Student: The target is the Chalcone/stilbene synthase C-terminal domain-containing protein from Nitrososphaerota, perhaps one domain of a longer chain. The binder is a nanobody of 114 residues.
Target sequence: MSFENLRLLKQKMPREYEKIKIWGFHTAGKRFVDYITQKCRIEKSQAKLTYDLMRETGNTGAVSSLQFMKKVVDKKLLSQNSLGCFFDYGWEGVNLLPFKKL
Starting binder sequence: QVQLVESGGGLVQVGGSLRLSCVVSGSAPGVIHMGWYRQAPGKRREMVADIDPFGIADYAGSVKGRFTISRDNAKKTSYLQMNNVKPEDTGVYYCRLDADRDYWGQGTQVTVSS

A model of the two together, with the target as the first chain:
């Protein structure tokens, strides 16, 4: 899944997009997260957990989807009507991993 | 360790076409822009084109409409298609990777002859 899929999600499925309250990023650092959030108009507050985890692990900020989701659950950051979404990416492409409270 | 290897340079006639490739090896986390820069003898290195993760490209005014940048993330490769080349396009073309830091290739010579 490419970065194009994020733009298409917002354009084609705005109701699902609006339910996403928490964004996580598999990231190589703050510059990348800053760039993506700016381009996608994701509020910094919606990515706060990713920034916090990067700070805890230093500048590289290698955050797995499992670590992120565990923190969301542990901190009770999602309601029943809200979604989280995790960017899982590498050279091969970008996957969006939506998740919700069970 | 990250290495950038350019290829496809050489001699091309005015008005002709040439395609440059840049293959990235190694691990470079958080790649934002892949780009091409050039340097003519006695001049500063200048931006030619770059492309972001969304496929949005930007070009120097002198090459707009003639050059096209693209990237193939699966192959870790960027391409510069050079069409309708002019003598002023002569120079060493460097691949750039904007990631956790700047990475540069060794350069490939492009020479436009009349």
């Amino acid at each position: 899944m490419s970065f194009e899929n994020l733009r298409l999600l917002k354009q084609k499925m705005p109701r699902e997009y609006e339910k996403i309250k928490i964004w996580g990023f598999h990231t190589a650092g703050k510059r990348f997260v800053d760039y993506i959030t700016q381009k996608c108009r994701i509020e910094k507050s919606q990515a706060k957990l990713t920034y916090d985890l990067m700070r805890e692990t230093g500048n590289t900020g290698a955050v797995s989807s499992l670590q992120f989701m565990k923190k969301v659950v542990d901190k009770k950051l999602l309601s029943q009507n809200s979604l989280g979404c995790f960017f899982d990416y590498g050279w091969e492409g970008v996957n969006l991993l939506p998740f919700k409270k069970l | 360790q990250v290495q950038l290897v350019e290829s496809g340079g050489g001699l091309v006639q005015v008005g002709g076409s040439l395609r440059l490739s840049c293959v990235v090896s190694g691990s470079a986390p958080g790649v934002i822009h892949m780009g091409w820069y050039r340097q003519a003898p006695g001049k500063r290195r200048e931006m030619v084109a770059d492309i972001d993760p969304f496929g949005i490209a930007d070009y120097a005014g002198s090459v707009k409409g003639r050059f096209t940048i693209s990237r193939d993330n699966a192959k870790k490769t960027s391409y510069l298609q050079m069409n309708n080349v002019k003598p002023e396009d002569t120079g060493v073309y460097y691949c750039r990777l904007d990631a956790d830091r700047d990475y540069w290739g060794q350069g490939t010579q492009v020479t436009v002859s009349s």
Which part of the target does the binder face?

Tutor: Mostly two helical stretches, with Phe3, Glu4 and Arg7 on one and Arg31, Phe32, Tyr35, Ile36, Lys39 and Cys40 on the other. Beside them lies a patch made of His26, Thr27, Ala28, Tyr89, Gly90 and Trp91. So the site is greasy and aromatic, with several positive charges. In the starting model, binder Phe54 in CDR2 covers much of the helical surface, CDR1 reaches Trp91, and binder Asp98 in CDR3 pairs with target Arg31. Structures and binding outcomes here are all computed; none was measured in a laboratory.

Student: The first candidate carries Asp52→Glu in CDR2 and Ala99→Asp in CDR3. If the binder carried both, would its binding to the target get stronger?

Tutor: No, it is predicted to weaken. In the baseline, Asp52 hydrogen-bonds to target Tyr35 and packs against it, while the backbone of Ala99 hydrogen-bonds to target Arg31. The model cannot place either new side chain dependably. Glu keeps the charge but is longer, which may disturb the fit at Tyr35, though the two mutations cannot be separated. The baseline stays.

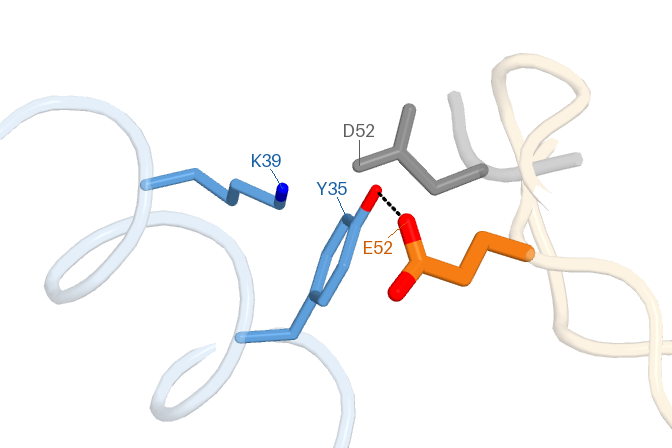
Close-up of Asp52→Glu, with the old side chain in gray, the new one in orange, and target residues Tyr35 and Lys39 in blue. Throughout, dashed lines are the polar contacts of just the one model drawn; the discussion ignores those that don't recur across predictions.

Student: Next is Gly30→Asn, alone, in CDR1. Compare this variant with the baseline: which binds the target more tightly?

Tutor: Neither, by prediction; they look equivalent. Gly30 only grazes target Ala28 and Phe32, whereas Asn30 packs against Phe32 and Tyr89. Binder Ala28 also gains contact with target Trp91, but binder Phe54 loses Arg7. Those changes may roughly cancel. The baseline stays.

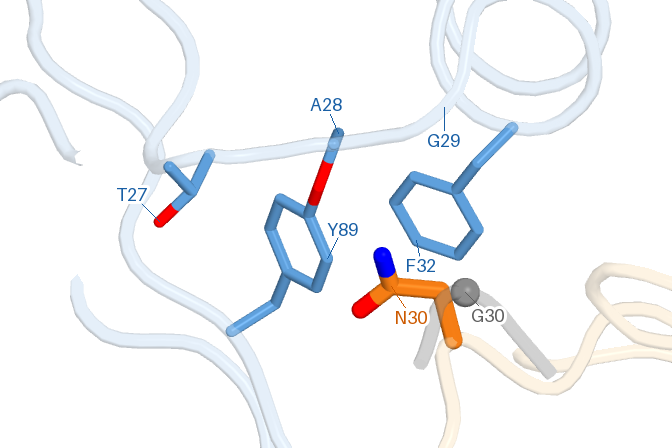
Close-up of Gly30→Asn with target residues Thr27, Ala28, Gly29, Phe32 and Tyr89.

Student: Now Val31→Ile in CDR1, with Pro53→Phe and Phe54→Lys in CDR2. Estimate whether the trio improves, impairs or maintains binding.

Tutor: It likely impairs binding, according to the prediction. Val31 packs on target Trp91, Pro53 on Phe3 and Tyr35, and Phe54 on Phe3, Arg7, Tyr35, Ile36, Lys39 and Cys40. None of the replacements has a reliable modelled position. Lys54 would swap an aromatic ring for a positive charge near Arg7 and Lys39, a plausible cost, but no single mutation can be blamed. The baseline stays.

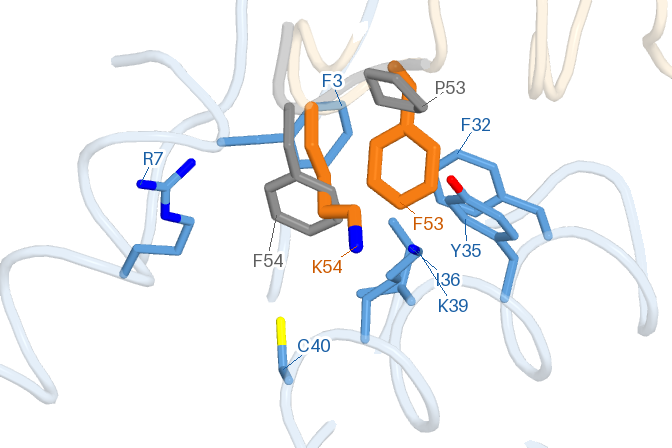
Close-up of Phe54→Lys and Pro53→Phe, laid onto the earlier design's pose, with target residues Phe3, Arg7, Phe32, Tyr35, Ile36, Lys39 and Cys40.

Student: The next candidate combines Val31→Ile in CDR1 with Leu97→Pro and Ala99→Ser in CDR3. Would it bind the target less well than the baseline?

Tutor: Yes, much less well, by prediction. Val31 packs on target Trp91, Leu97 merely brushes it, and Ala99 offers its backbone hydrogen bond to Arg31. The new side chains have no trustworthy placement, so the contacts do not explain the size of the drop or which mutation causes it. The baseline stays.

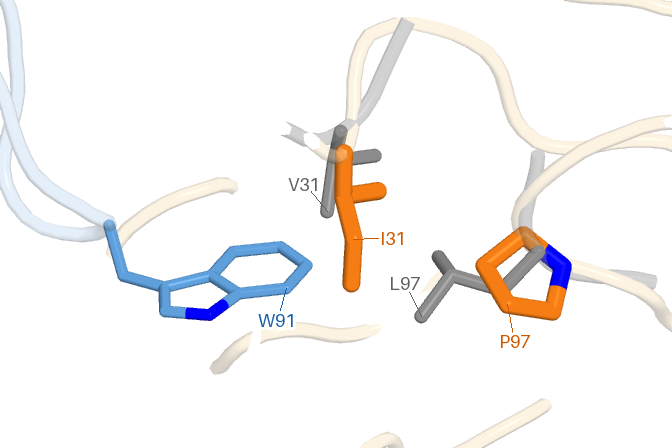
Close-up of Val31→Ile and Leu97→Pro, laid onto the earlier design's pose, with target residue Trp91.

Student: Then Ile56→Asp, a single mutation in CDR2. Would it bind the target weaker than the baseline, or stronger?

Tutor: Stronger, most likely, on the computed ranking. Ile56 has no steady contact with the target; Asp56 forms salt bridges with target Arg7 and Lys39. Binder Asp52 also gains one with Lys39, while Pro53 lets go of Tyr35. A negative charge facing two positive ones is the likely reason. Asp56 is carried forward in the new baseline.

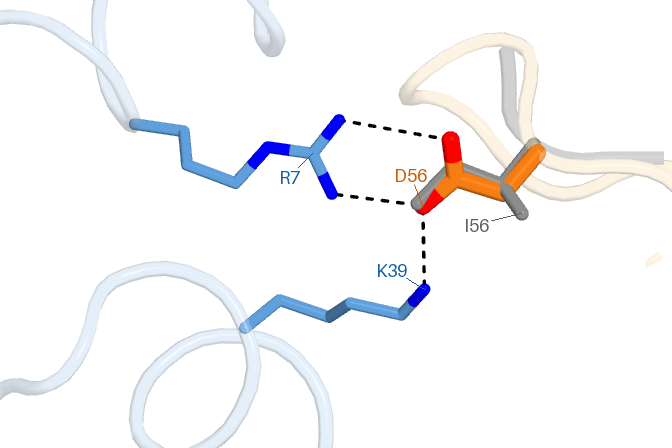
Close-up of Ile56→Asp with target residues Arg7 and Lys39.

Student: On that baseline, three neighbours in CDR1 change: Pro29→Phe, Gly30→Met and Val31→Pro. If the binder carried them, would its binding get stronger?

Tutor: Yes, it is predicted to get stronger. Pro29 only touches the edge of target Thr27, but Phe29 packs on Ala28. Gly30 does little, but Met30 packs on Phe3, Tyr89, Gly90 and Trp91. Pro31 keeps Val31's contact with Trp91. The backbone of binder Ala28 gains a hydrogen bond to Trp91, while that of Ala99 loses its bond to Arg31. More greasy surface on a greasy patch probably helps, though the three mutations came together. All three are carried forward.

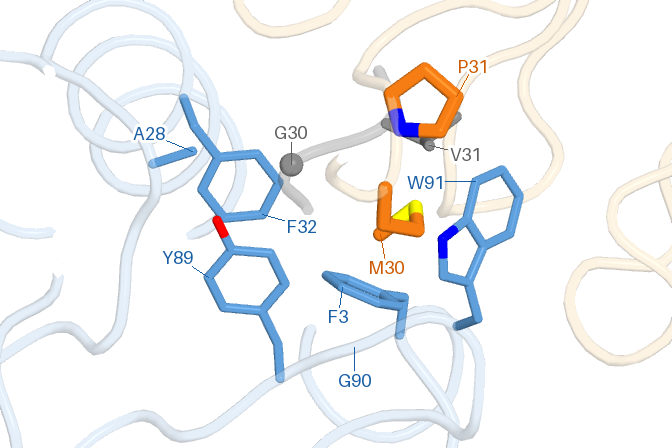
Close-up of Gly30→Met and Val31→Pro with target residues Phe3, Ala28, Phe32, Tyr89, Gly90 and Trp91.

Student: Now Asp56→Asn in CDR2 with Asp98→Ser in CDR3. Compare this variant with the baseline: which binds more tightly?

Tutor: The baseline does, by a large predicted margin. Asp56 bridges target Arg7 and Lys39, but Asn56 just grazes Lys39. Asp98 has a salt bridge with Arg31, and Ser98 keeps only a hydrogen bond. Losing two negative charges opposite positive residues probably accounts for the drop, without showing which matters more. The baseline stays.

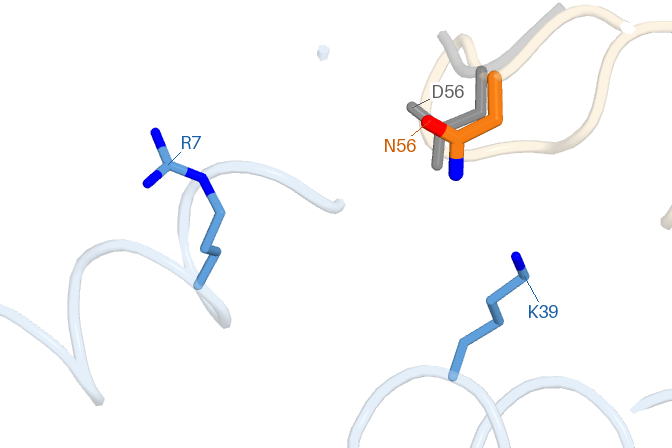
Close-up of Asp56→Asn with target residues Arg7 and Lys39.

Student: Next, Pro31→Trp alone in CDR1. Estimate its effect: improves, impairs or maintains?

Tutor: It likely impairs binding, the model suggests. Trp31 still packs on target Trp91, its backbone gains a hydrogen bond to Tyr89, and the backbone of Ala99 regains one to Arg31. But Phe29 loses Ala28, and Met30 loses Phe3 and Gly90. The bulky side chain may crowd its neighbours off the surface. The baseline stays.

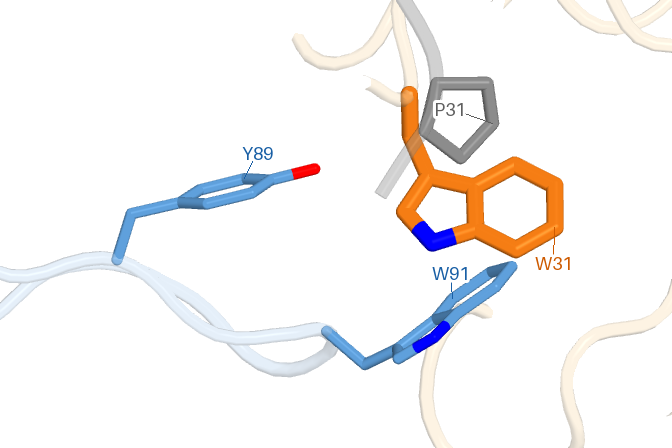
Close-up of Pro31→Trp with target residues Tyr89 and Trp91.

Student: Another trio: Phe29→Tyr in CDR1, with Phe54→Ile and Asp56→Asn in CDR2. Would it bind less well than the baseline?

Tutor: Yes, far less well, by prediction. Phe29 packs on target Ala28, Phe54 covers its wide helical patch from Phe3 to Cys40, and Asp56 bridges Arg7 and Lys39. The replacements cannot be placed with confidence. Losing an aromatic ring at 54 and a charge at 56 are both plausible causes, but they are not separated. The baseline stays.

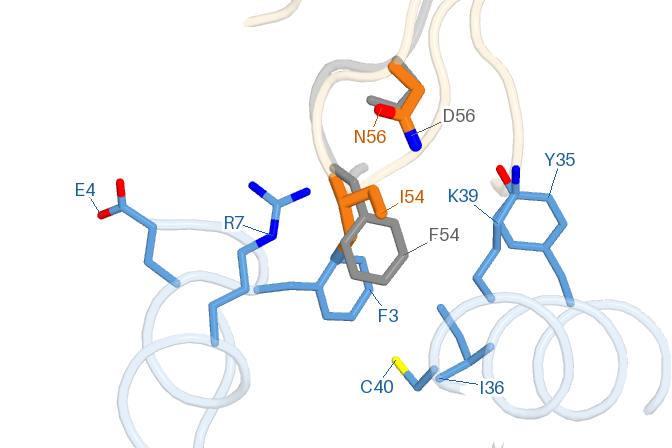
Close-up of Phe54→Ile and Asp56→Asn with target residues Phe3, Glu4, Arg7, Tyr35, Ile36, Lys39 and Cys40.

Student: Then Pro53→Leu in CDR2 with Ala99→Leu in CDR3. Weaker than the baseline, or stronger?

Tutor: Stronger, most likely, in the predicted ranking. Pro53 packs on target Phe3; Leu53 packs on both Phe3 and Phe32. Residue 99 scarcely meets Arg31 either way. Elsewhere, the backbone of Ser27 takes over from that of Ala28 in hydrogen-bonding to Trp91, Phe29 gains His26 and Thr27, and Asp52 loses its salt bridge with Lys39. Leu53's extra greasy contact may help, but the pair was not split. Both mutations are carried forward.

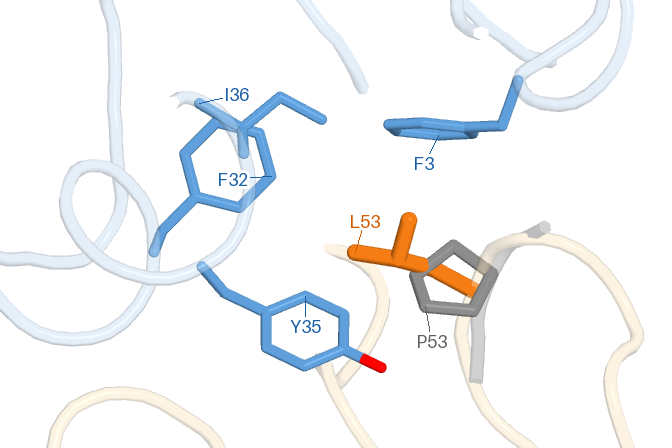
Close-up of Pro53→Leu with target residues Phe3, Phe32, Tyr35 and Ile36.

Student: Now two positive charges enter CDR1: Met30→Arg and Pro31→Lys. If the binder carried them, would its binding get stronger?

Tutor: No, it is expected to weaken greatly. Met30 packs on target Phe3, Gly90 and Trp91, and Pro31 on Trp91. Neither new side chain has a dependable position. Charged groups probably suit this greasy patch poorly, though the two cannot be told apart. The baseline stays.

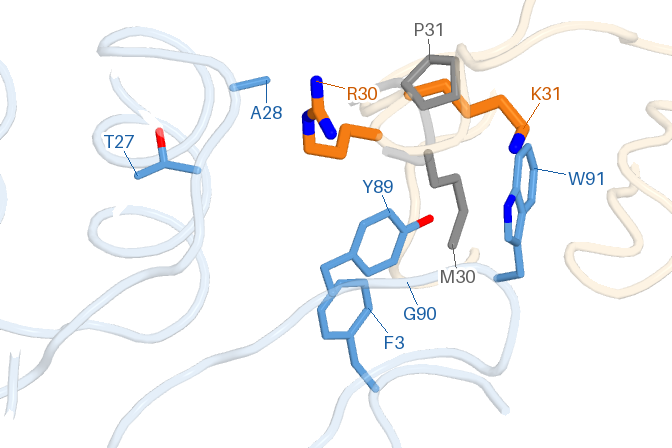
Close-up of Met30→Arg and Pro31→Lys with target residues Phe3, Thr27, Ala28, Tyr89, Gly90 and Trp91.

Student: Next, Pro31→Tyr in CDR1 with Arg101→Gln in CDR3. Which binds more tightly, this variant or the baseline?

Tutor: The baseline, by a wide predicted margin. Tyr31 still packs on target Trp91, and Arg101 had only a marginal contact with Arg31, which Gln101 loses. Asp52 gains a salt bridge with Lys39, and the backbone of Leu99 a hydrogen bond to Arg31. Against that, Val24 loses Trp91, the Ser27 backbone loses its hydrogen bond there, and Phe29 loses His26. The weaker hold around Trp91 may contribute, but the contacts do not fully explain so large a drop. The baseline stays.

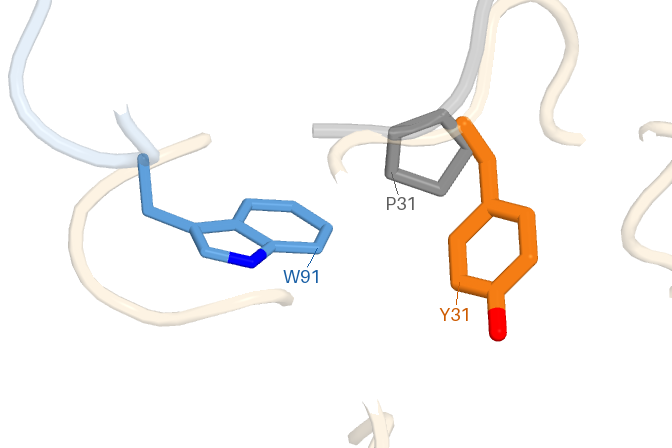
Close-up of Pro31→Tyr with target residue Trp91.

Student: Then Phe54→Tyr alone, in CDR2. Does it improve, impair or maintain binding?

Tutor: It likely impairs binding, and severely, by prediction. Tyr54 keeps target Phe3, Tyr35 and Lys39 but loses Arg7, Ile36 and Cys40. Asp52 gains Lys39 and Leu53 gains Tyr35, yet His33 loses Tyr35, Met34 loses Trp91 and Asp56 loses its salt bridge with Arg7. The added polar hydroxyl probably fits this largely greasy spot badly. The baseline stays.

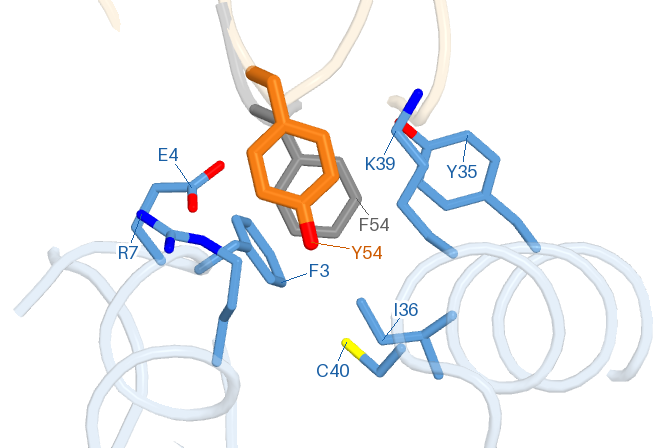
Close-up of Phe54→Tyr with target residues Phe3, Glu4, Arg7, Tyr35, Ile36, Lys39 and Cys40.

Student: Now Asp52→Asn and Phe54→Ser in CDR2, with Asp100→Leu in CDR3. Would it bind less well than the baseline?

Tutor: Yes, far less well, the prediction says. Asp52 hydrogen-bonds to target Tyr35, Phe54 spans the helical patch, and Asp100 packs on Ala28. The new side chains have no reliable modelled placement. Small, polar Ser cannot replace Phe's greasy surface, a likely part of the loss, but the shares remain unknown. The baseline stays.

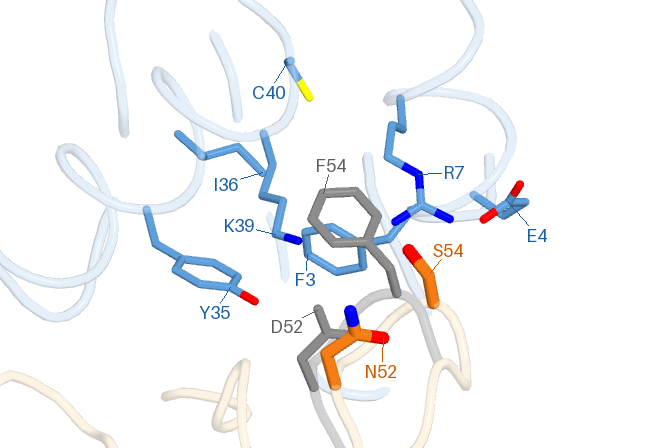
Close-up of Phe54→Ser and Asp52→Asn, laid onto the earlier design's pose, with target residues Phe3, Glu4, Arg7, Tyr35, Ile36, Lys39 and Cys40.

Student: Next is Pro31→Val alone, restoring the starting residue in CDR1. Weaker or stronger?

Tutor: Weaker, most likely, and by a large predicted margin. Val31 still packs on target Trp91. Asp52 gains Lys39 and the Leu99 backbone gains Arg31, but the Ser27 backbone loses its hydrogen bond to Trp91, Phe29 loses Thr27 and Ile32 loses Arg31. Direct contact at 31 therefore does not explain the result; the losses nearby may. The baseline stays.

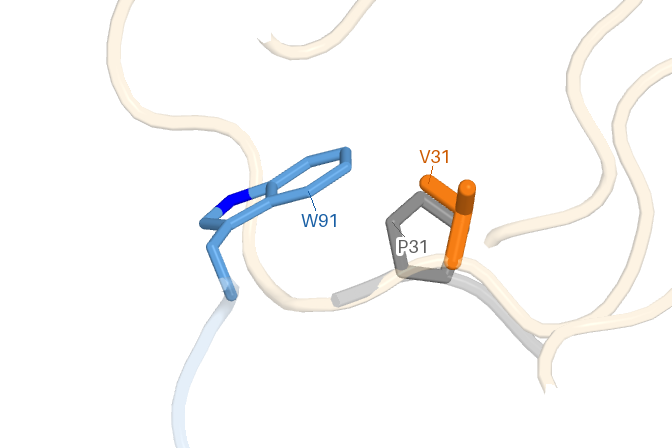
Close-up of Pro31→Val with target residue Trp91.

Student: And Ala28→Ser and Met30→Tyr in CDR1, with Asp102→Glu in CDR3? Would binding get stronger?

Tutor: No, it is predicted to weaken. Residue 28 makes only slight contact before and after. Tyr30 gains target Tyr89 but loses Gly90, while Leu53 gains Tyr35 and Ile36. Asp102 has a salt bridge with Arg31, and Glu102 has no steady contact. That lost charge pairing is a likely cause, though not an isolated one. The baseline stays.

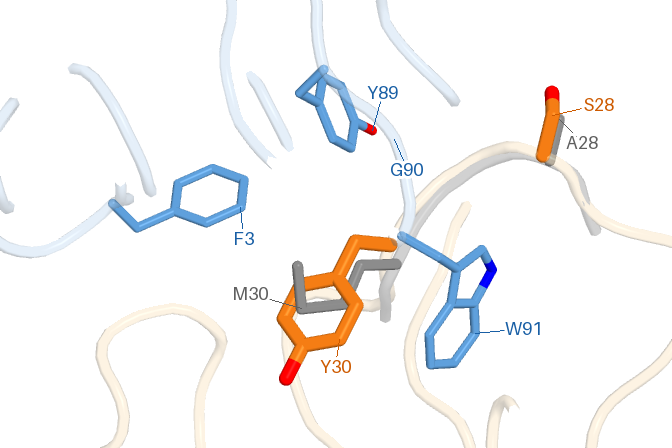
Close-up of Met30→Tyr and Ala28→Ser with target residues Phe3, Tyr89, Gly90 and Trp91.

Student: Which design stands as the overall best?

Tutor: The one with Pro29→Phe, Gly30→Met, Val31→Pro, Pro53→Leu, Ile56→Asp and Ala99→Leu. It is predicted to bind far better than the starting design, with moderate confidence in its modelled interface.
Final binder sequence: QVQLVESGGGLVQVGGSLRLSCVVSGSAFMPIHMGWYRQAPGKRREMVADIDLFGDADYAGSVKGRFTISRDNAKKTSYLQMNNVKPEDTGVYYCRLDLDRDYWGQGTQVTVSS

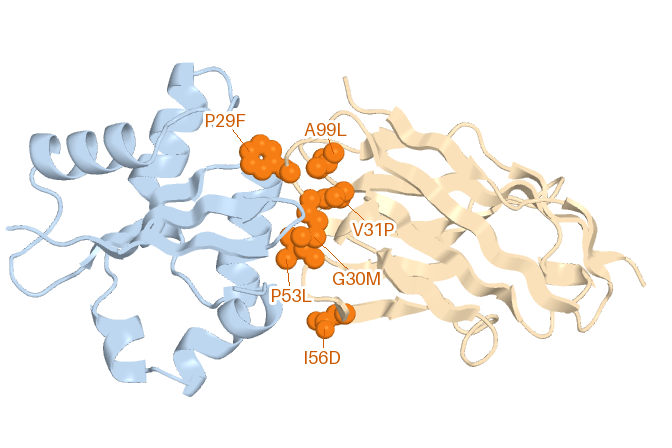
The whole final complex, with the target in pale blue, the binder in pale orange, and the side chains that differ from the start as orange spheres.

Student: What does this target want from a binder?

Tutor: The predictions favor Phe at 54, set against the target's helices; every replacement tried there ranks lower, and Tyr alone is enough to cost a great deal. They favor Asp at 56, facing Arg7 and Lys39. Asp98 and Asp102 both pair with Arg31, and keeping them looks wise, though each was changed only alongside other residues. The same doubt covers Asp52, which meets Tyr35.

In CDR1, greasy Phe29 and Met30 suit the patch around Ala28 and Trp91, and Leu53 suits Phe3 and Phe32, though all arrived in groups. Pro31 is favored in this setting: Val and Trp, each tried alone, rank lower despite still touching Trp91. What to avoid is positive charge on the greasy patch, loss of the acids facing Arg7, Lys39 and Arg31, and the assumption that keeping one contact keeps the binding.